# Fitting a minibinder to a helix of a RelE/StbE toxin

The chemical problem at this site was a helical surface with greasy and charged side chains crowded together. Valines, alanines and a leucine lay among glutamates, aspartates and an arginine, so a binder had to cover nonpolar surface without stranding charges away from water.

The target was a RelE/StbE family addiction module toxin from Neisseriaceae. Every structure and binding effect described here was computed, not measured.

Target sequence: MQINWSEQALSEVENIVNYIAEHNVVAALEMDDLIRNSVMILKQMPRAGRYGRVANTRELVIHRNYIVIYEIGLDSITILNVKHASQKYP

Starting binder, 90 residues: MEEEILKAAKEGKIELALDLMIQEIVEFPKRTGKRSTKAQIKYLFKLILKLRSEAGWSAEEVKEFYKRYLEKAAEKGIYDEKTGKYIFEQ

Structure prediction before any mutation:
């Protein structure tokens, strides 16, 4: 089971952690680590996230305010987005 | 200079990477006109995240590098450990 990151998801992680870093660089490094480690858990537990708002997607809650939106493929998991829980989507 | 920092980090030349990082942070406000502590932190954080991804550093190695960077920045008078603020030349 491979983890693939969309370009949009990578950009969204960057924006989130940069916002945190403006106030606390150590907290931003910890959030970056938490996001990456949480995504790696999906290799062993692909169905850990709840069903997403878009068909064929799931949501993994990383922190009470952040979610990872992903879909499960045949041999891979694709990370589509990382959003603050208050952000509207799709 | 960003490419030179990454090369030094990949080669395990940590003191060189720290020195080059300091030079880049001193030059950033001159190059961009952005002279706030927030702008410096955002740029520094971007460089540190690139080091993690490209040099393959652990979260612990990244945090240690940041600690060493702050110590060296304070020694060179560009960062005030008491206030948490960067010191800029006009």
């Amino acid at each position: 089971m491979q983890i693939n990151w969309s370009e949009q998801a990578l950009s969204e992680v960057e924006n989130i952690v940069n916002y945190i870093a403006e106030h606390n660089v150590v907290a931003a490094l910890e959030m970056d680590d938490l996001i990456r480690n949480s995504v790696m858990i999906l290799k062993q537990m692909p169905r850990a996230g709840r069903y997403g708002r878009v068909a064929n997607t799931r949501e993994l809650v990383i922190h009470r305010n952040y979610i990872v939106i992903y879909e499960i493929g045949l041999d891979s998991i694709t990370i589509l987005n990382v959003k603050h829980a208050s952000q509207k989507y799709p | 200079m960003e490419e030179e920092i990454l090369k030094a980090a990949k080669e395990g030349k940590i003191e060189l990477a720290l020195d080059l990082m300091i030079q880049e942070i001193v030059e950033f406000p001159k190059r961009t006109g952005k002279r706030s502590t927030k702008a410096q932190i955002k740029y520094l954080f971007k460089l540190i995240l690139k080091l993690r991804s490209e040099a393959g550093w652990s979260a612990e190695e990244v945090k240690e590098f940041y600690k060493r960077y702050l110590e060296k920045a304070a020694e060179k008078g560009i960062y005030d450990e008491k206030t948490g603020k960067y010191i800029f030349e006009q």

Each variant was built on, and compared with, the best design so far, called the incumbent.

## The central contacts of binder helices 3 and 4

With asparagine in place of both Arg52 and Lys63, the binder's predicted affinity fell sharply. Arg52, on helix 3, had formed salt bridges with the target's Asp32 and Asp33, while Lys63, on helix 4, had grazed target Leu29 and Glu30. Losing positive charge beside these acids was a plausible cause, though the variant could not be placed reliably.

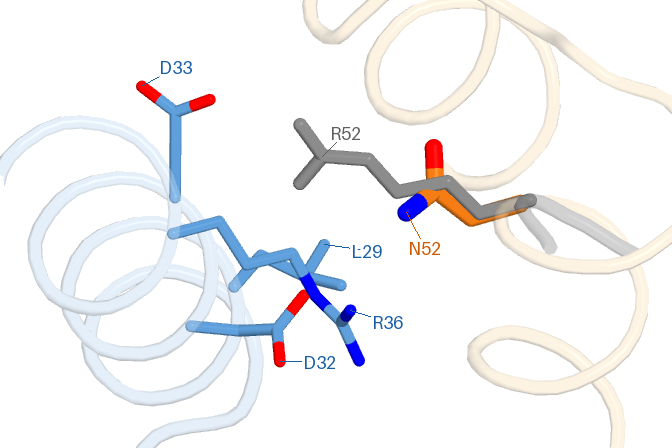
Asparagine in place of Arg52, laid onto the incumbent's pose, with the old side chain gray, the new one orange, and target Leu29, Asp32, Asp33 and Arg36 blue. Only one of the repeated predictions is pictured each time, with dashes for its possible hydrogen bonds; the discussion ignores those that don't recur across predictions.

Introducing tyrosine in place of Phe45 lowered predicted binding. This helix 3 phenylalanine had rested against target Val17, Asn18, Ala21, Ala28 and Leu29. No dependable complex emerged, but that largely nonpolar patch probably offered the added hydroxyl little compensation for leaving water.

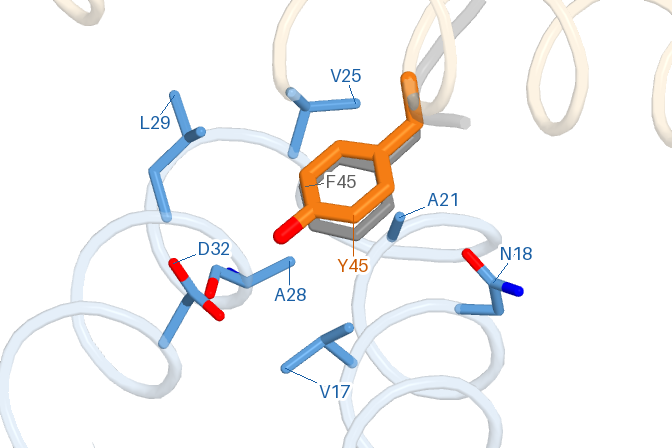
Tyrosine in place of Phe45, near target Val17, Asn18, Ala21, Ala28 and Leu29.

Upon putting asparagine in place of Lys38 and histidine in place of Arg52, the complex was predicted to form far less readily, and its geometry became uncertain. Lys38, on helix 3, had only brushed target Glu22. Histidine, shorter than arginine and mostly neutral, seemed a poor partner for the target's aspartates, although the substitutions were not tested separately.

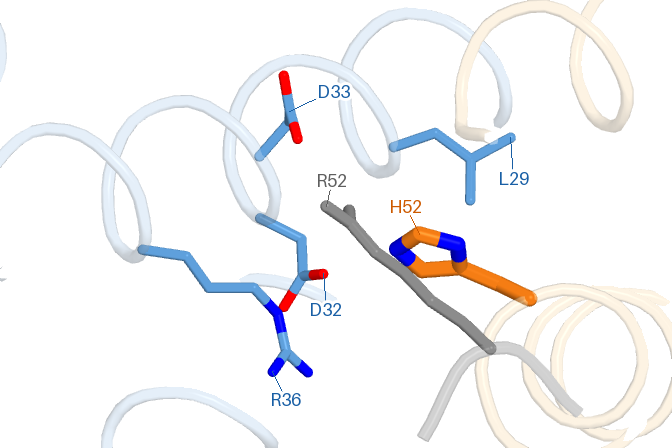
Histidine in place of Arg52, near target Leu29, Asp32, Asp33 and Arg36.

Here's what valine in place of Ile41 and phenylalanine in place of Tyr66 did: they lowered predicted affinity. Ile41, on helix 3, had skimmed target Ala21, Glu22 and Val25, and Tyr66, on helix 4, had covered target Val25 and Val26. Each substitution trimmed very little, and without a trustworthy structure the contacts did not explain the loss.

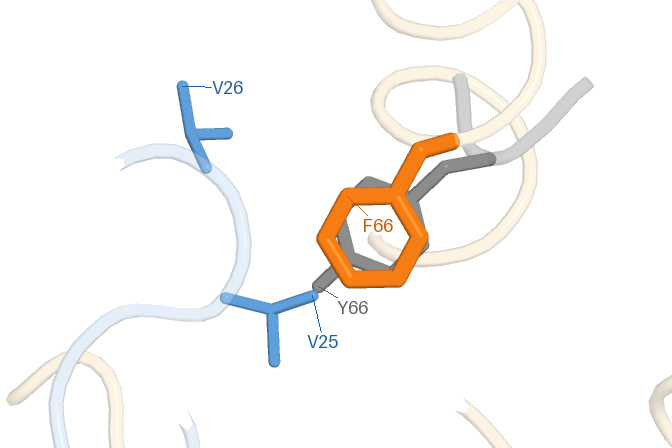
Phenylalanine in place of Tyr66, beside target Val25 and Val26.

It seemed that phenylalanine in place of Ile41 and methionine in place of Phe45 left computed affinity lower. The binding mode was unresolved. Flexible methionine may have covered the patch around target Ala21 and Ala28 less well than a flat ring, or the added bulk at binder position 41 may have interfered.

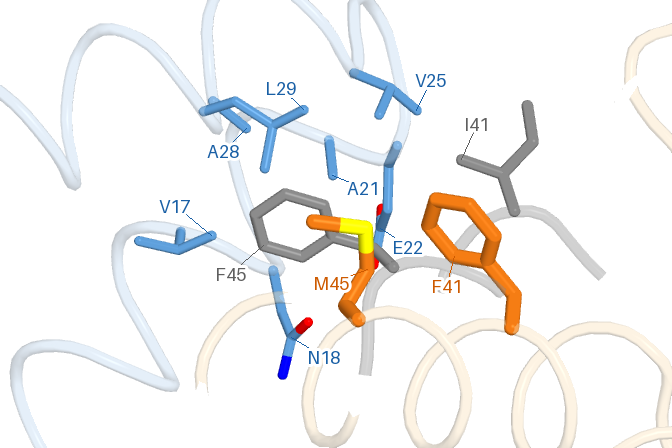
Methionine in place of Phe45 and phenylalanine in place of Ile41, near target Val17, Ala21, Glu22, Val25 and Ala28.

For the variant with isoleucine in place of Leu49 and leucine in place of Tyr66, the predicted verdict was an impaired binder. Leu49, on helix 3, had leaned on target Asp32, and Tyr66 on the target's adjacent valines. Both replacements were hydrophobic, suggesting that shape mattered too, though no credible complex was available to confirm it.

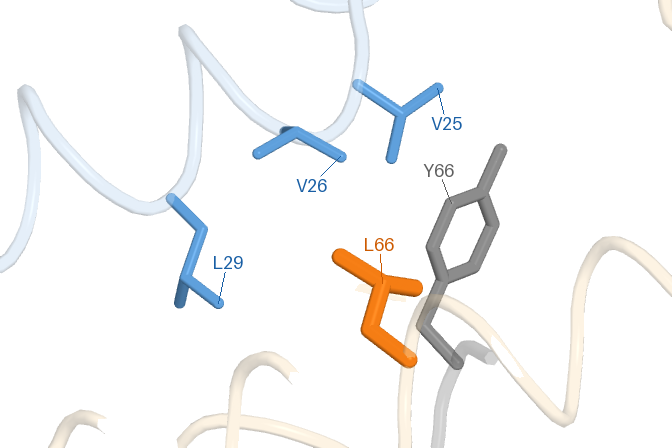
Leucine in place of Tyr66, near target Val25, Val26 and Leu29.

## Around the target's aspartates and Arg36

When the binder carried glutamine in place of Arg52 and glutamate in place of Lys63, its predicted affinity fell steeply, with no settled placement. Glutamine could not form salt bridges with the target's aspartates, and glutamate probably brought a like charge toward target Glu30. The starting design remained the incumbent.

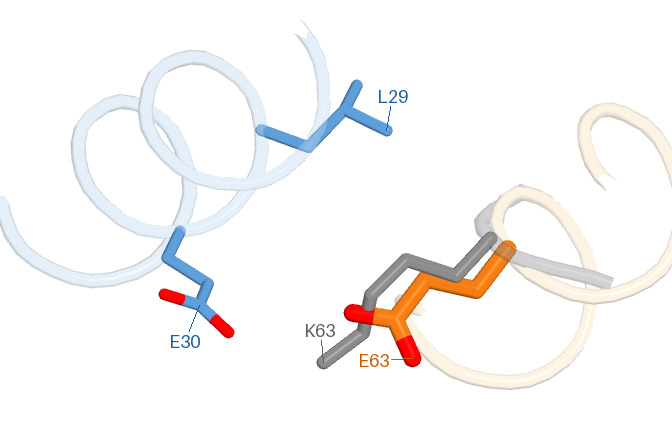
Glutamate in place of Lys63, laid onto the incumbent's pose, near target Leu29 and Glu30.

Introducing aspartate in place of Ser53 and serine in place of Ala59 raised predicted binding. On helix 3, Ser53 had lacked a steady partner, whereas Asp53 just reached the oppositely charged target Arg36. On helix 4, Ser59 hydrogen-bonded to target Asp33, which alanine had merely rested against. Either could have helped. Meanwhile, binder Arg52 lost its hold on Asp33, and binder Lys42 took over from Phe45 against target Asn18. Both substitutions were carried forward.

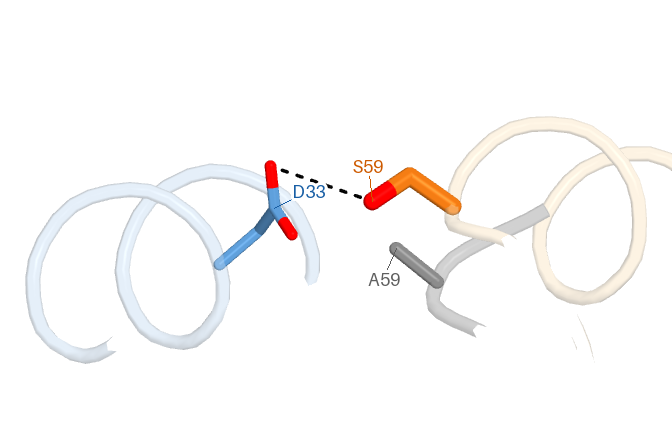
Serine in place of Ala59, beside target Asp33.

With tyrosine in place of Lys38 and lysine in place of Leu49, the modelled complex formed much less readily. In the new incumbent, Lys38 had lain against target Glu22, and Leu49 had lightly touched target Leu29 and Asp32. The variant had no clear binding mode, but removing a charge near Glu22 or adding one beside the nonpolar patch could have been costly.

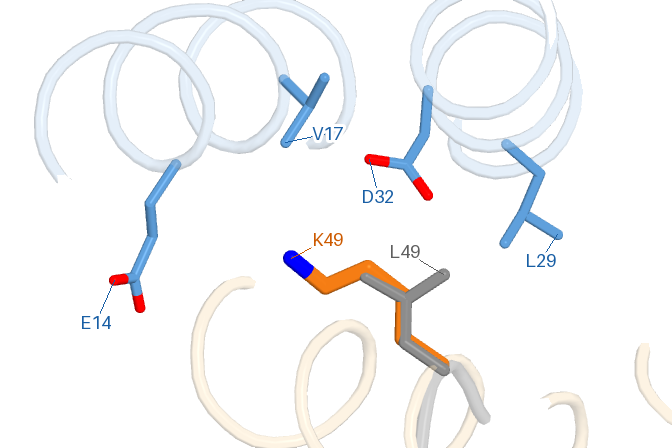
Lysine in place of Leu49, near target Glu14, Val17, Leu29 and Asp32.

Here's what tyrosine in place of Arg52 did on its own: it greatly lowered predicted affinity and left the docking uncertain. Arg52 had paired with target Asp32 despite sitting near target Arg36. This isolated substitution suggested that the salt bridge was worth more than any relief from like-charge repulsion.

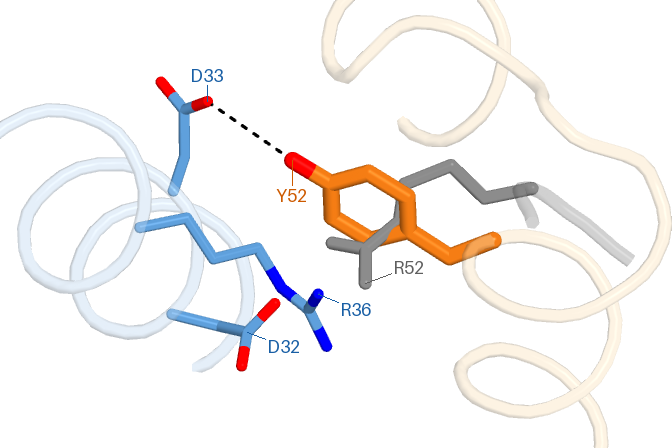
Tyrosine in place of Arg52, near target Asp32, Asp33 and Arg36.

Asparagine in place of Ser59 appeared to leave computed affinity lower. Both side chains hydrogen-bonded to target Asp33, so the contacts did not account for the difference. Perhaps the smaller serine made that bond with less strain.

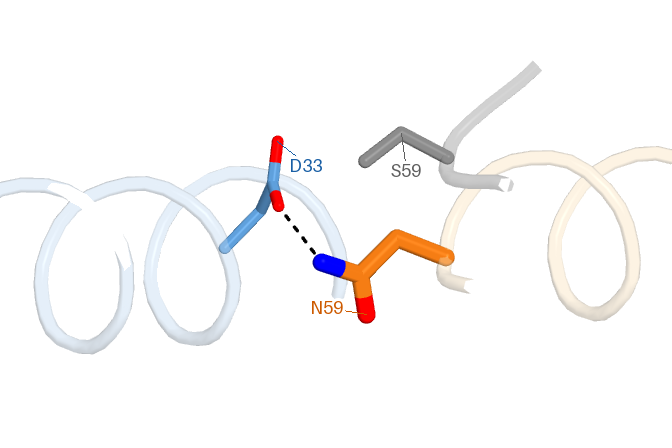
Asparagine in place of Ser59, beside target Asp33.

## Around the target's Leu29 and Glu30

For asparagine in place of Lys63 with methionine in place of Tyr66, the computed verdict was a severely impaired binder. In this incumbent, Lys63 had lain along target Glu30 and formed a salt bridge with it. The variant, which could not be positioned convincingly, gave up both that charge and the ring over target Val25 and Val26, so the blame could not be divided.

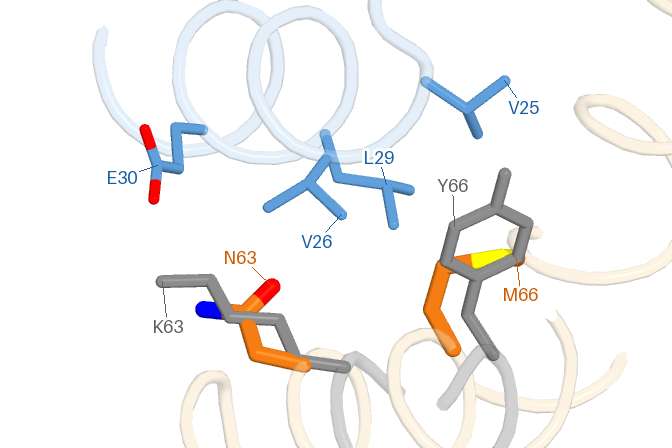
Methionine in place of Tyr66 and asparagine in place of Lys63, near target Val25, Val26, Leu29 and Glu30.

Once the binder carried leucine in place of Ile48 and asparagine in place of Gly56, its predicted affinity rose. Ile48, on helix 3, had grazed target Leu29, and leucine brushed target Val25 as well. Binder position 56, in a loop, had no lasting target contact before or after. Such small differences did not clearly explain the gain, but both substitutions joined the incumbent.

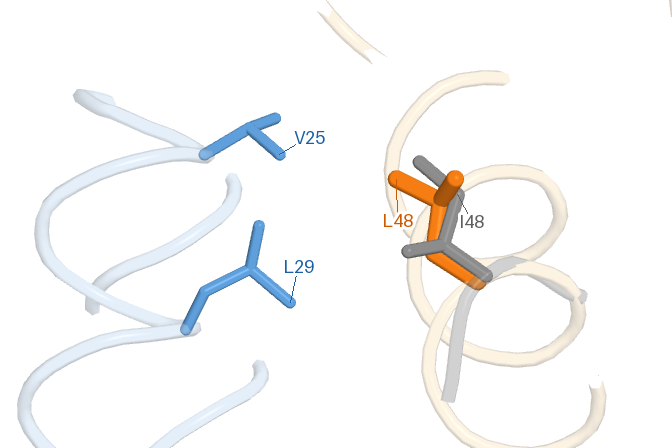
Leucine in place of Ile48, near target Val25 and Leu29.

Introducing glutamate in place of Leu49 lowered predicted binding drastically. Leucine's light contact with target Leu29 and Asp32 gave way to a carboxylate close to Asp32, making repulsion a likely contributor. The earlier variant containing lysine here had also fared badly, hinting that this position suited neither charge.

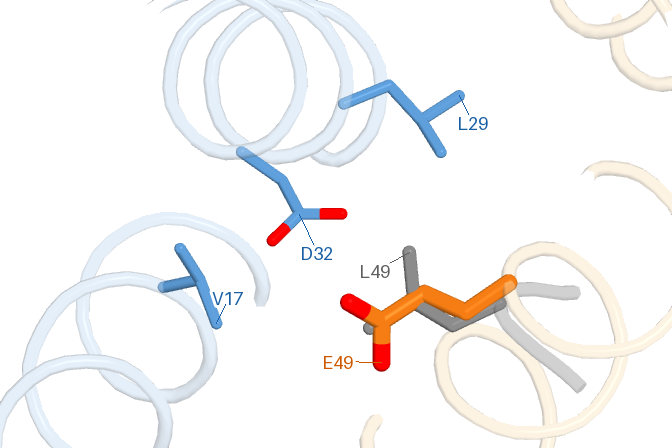
Glutamate in place of Leu49, near target Val17, Leu29 and Asp32.

Upon putting tryptophan in place of Arg52 and isoleucine in place of Lys63, the modelled complex formed less readily. Tryptophan spread across target Leu29, Asp32, Asp33 and Arg36, and isoleucine met target Val26 and Leu29. Binder Ser59 also settled against Asp33, while binder Ile41 left target Ala21. The new packing may have partly offset the lost salt bridges to target Asp32 and Glu30, since the drop was milder than in the other variants lacking Arg52.

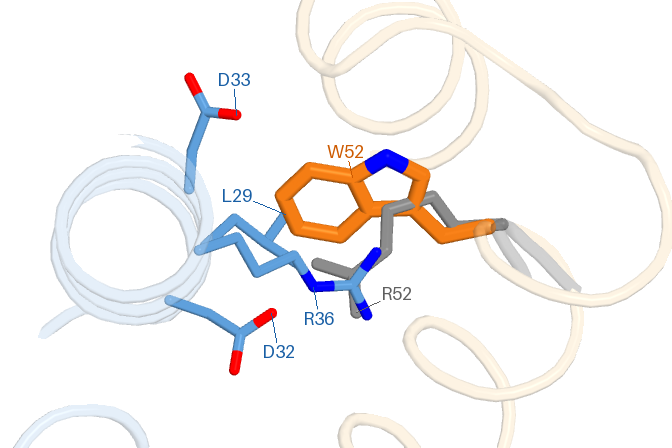
Tryptophan in place of Arg52, near target Leu29, Asp32, Asp33 and Arg36.

## The target's Glu22 and neighbouring valines

Here's what glycine in place of Lys38 and isoleucine in place of Tyr66 did: they cut predicted affinity heavily, leaving no reliable arrangement. Glycine removed the side chain that had met target Glu22 and may have loosened helix 3. Isoleucine, for its part, lacked the broad ring that had covered target Val25 and Val26.

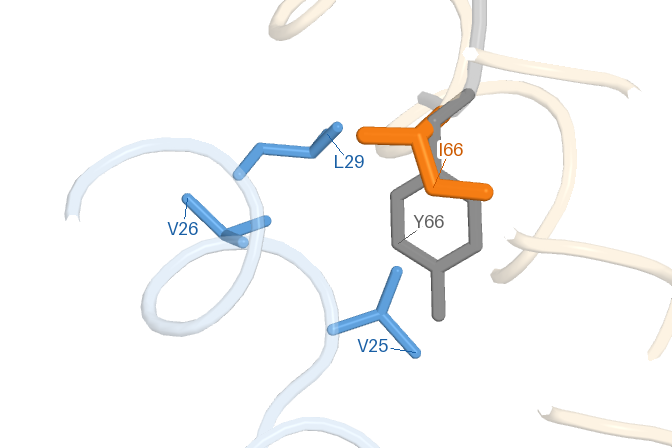
Isoleucine in place of Tyr66, near target Val25, Val26 and Leu29.

It seemed that asparagine in place of Ile41 left predicted affinity higher. Isoleucine had rested on target Ala21, whereas asparagine hydrogen-bonded to the backbone of target Glu22 and nestled against Glu22 and Val25. Binder Lys38 also gained contact with target His23. The amide probably satisfied a backbone group that a hydrocarbon could not, and the substitution was kept.

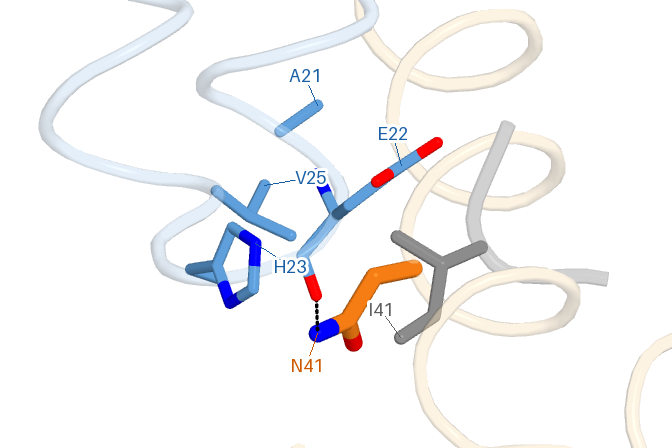
Asparagine in place of Ile41, near target Ala21, Glu22, His23 and Val25.

## The interface as a whole

The best design combined Asn41, Leu48, Asp53, Asn56 and Ser59. It ranked far above the start in predicted binding, with a confidently modelled interface.

Final sequence: MEEEILKAAKEGKIELALDLMIQEIVEFPKRTGKRSTKAQNKYLFKLLLKLRDEANWSSEEVKEFYKRYLEKAAEKGIYDEKTGKYIFEQ

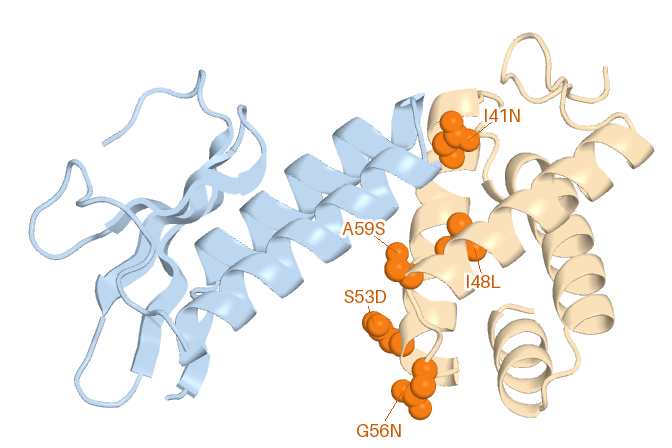
The whole final complex, with the target pale blue, the binder pale orange, and side chains that differ from the start as orange spheres.

The predictions favored a nonpolar centre, with binder Phe45 over target Val17, Ala21, Ala28 and Leu29, binder Leu48 and Val62 against that same Leu29, and binder Tyr66 across target Val25 and Val26. Binder Leu49 supplied an uncharged neighbour for target Asp32.

Around that centre, they favored matched polar partners. Binder Arg52 paired with target Asp32 and Asp33, and the binder's Lys42, Lys63 and Asp53 paired with the target's Glu22, Glu30 and Arg36, respectively. Binder Lys38 lay along target Glu22 and His23. Compact hydrogen-bonding side chains suited the edges, with binder Ser59 at target Asp33 and binder Asn41 at the backbone of target Glu22.

On the binder, the single substitutions argued most strongly against an acid at position 49 or tyrosine at 52, and also against tyrosine at 45 or asparagine at 59. Every variant that replaced Lys38, Lys63 or Tyr66 lost ground too, always alongside another substitution, so the predictions favored keeping those residues on less direct evidence.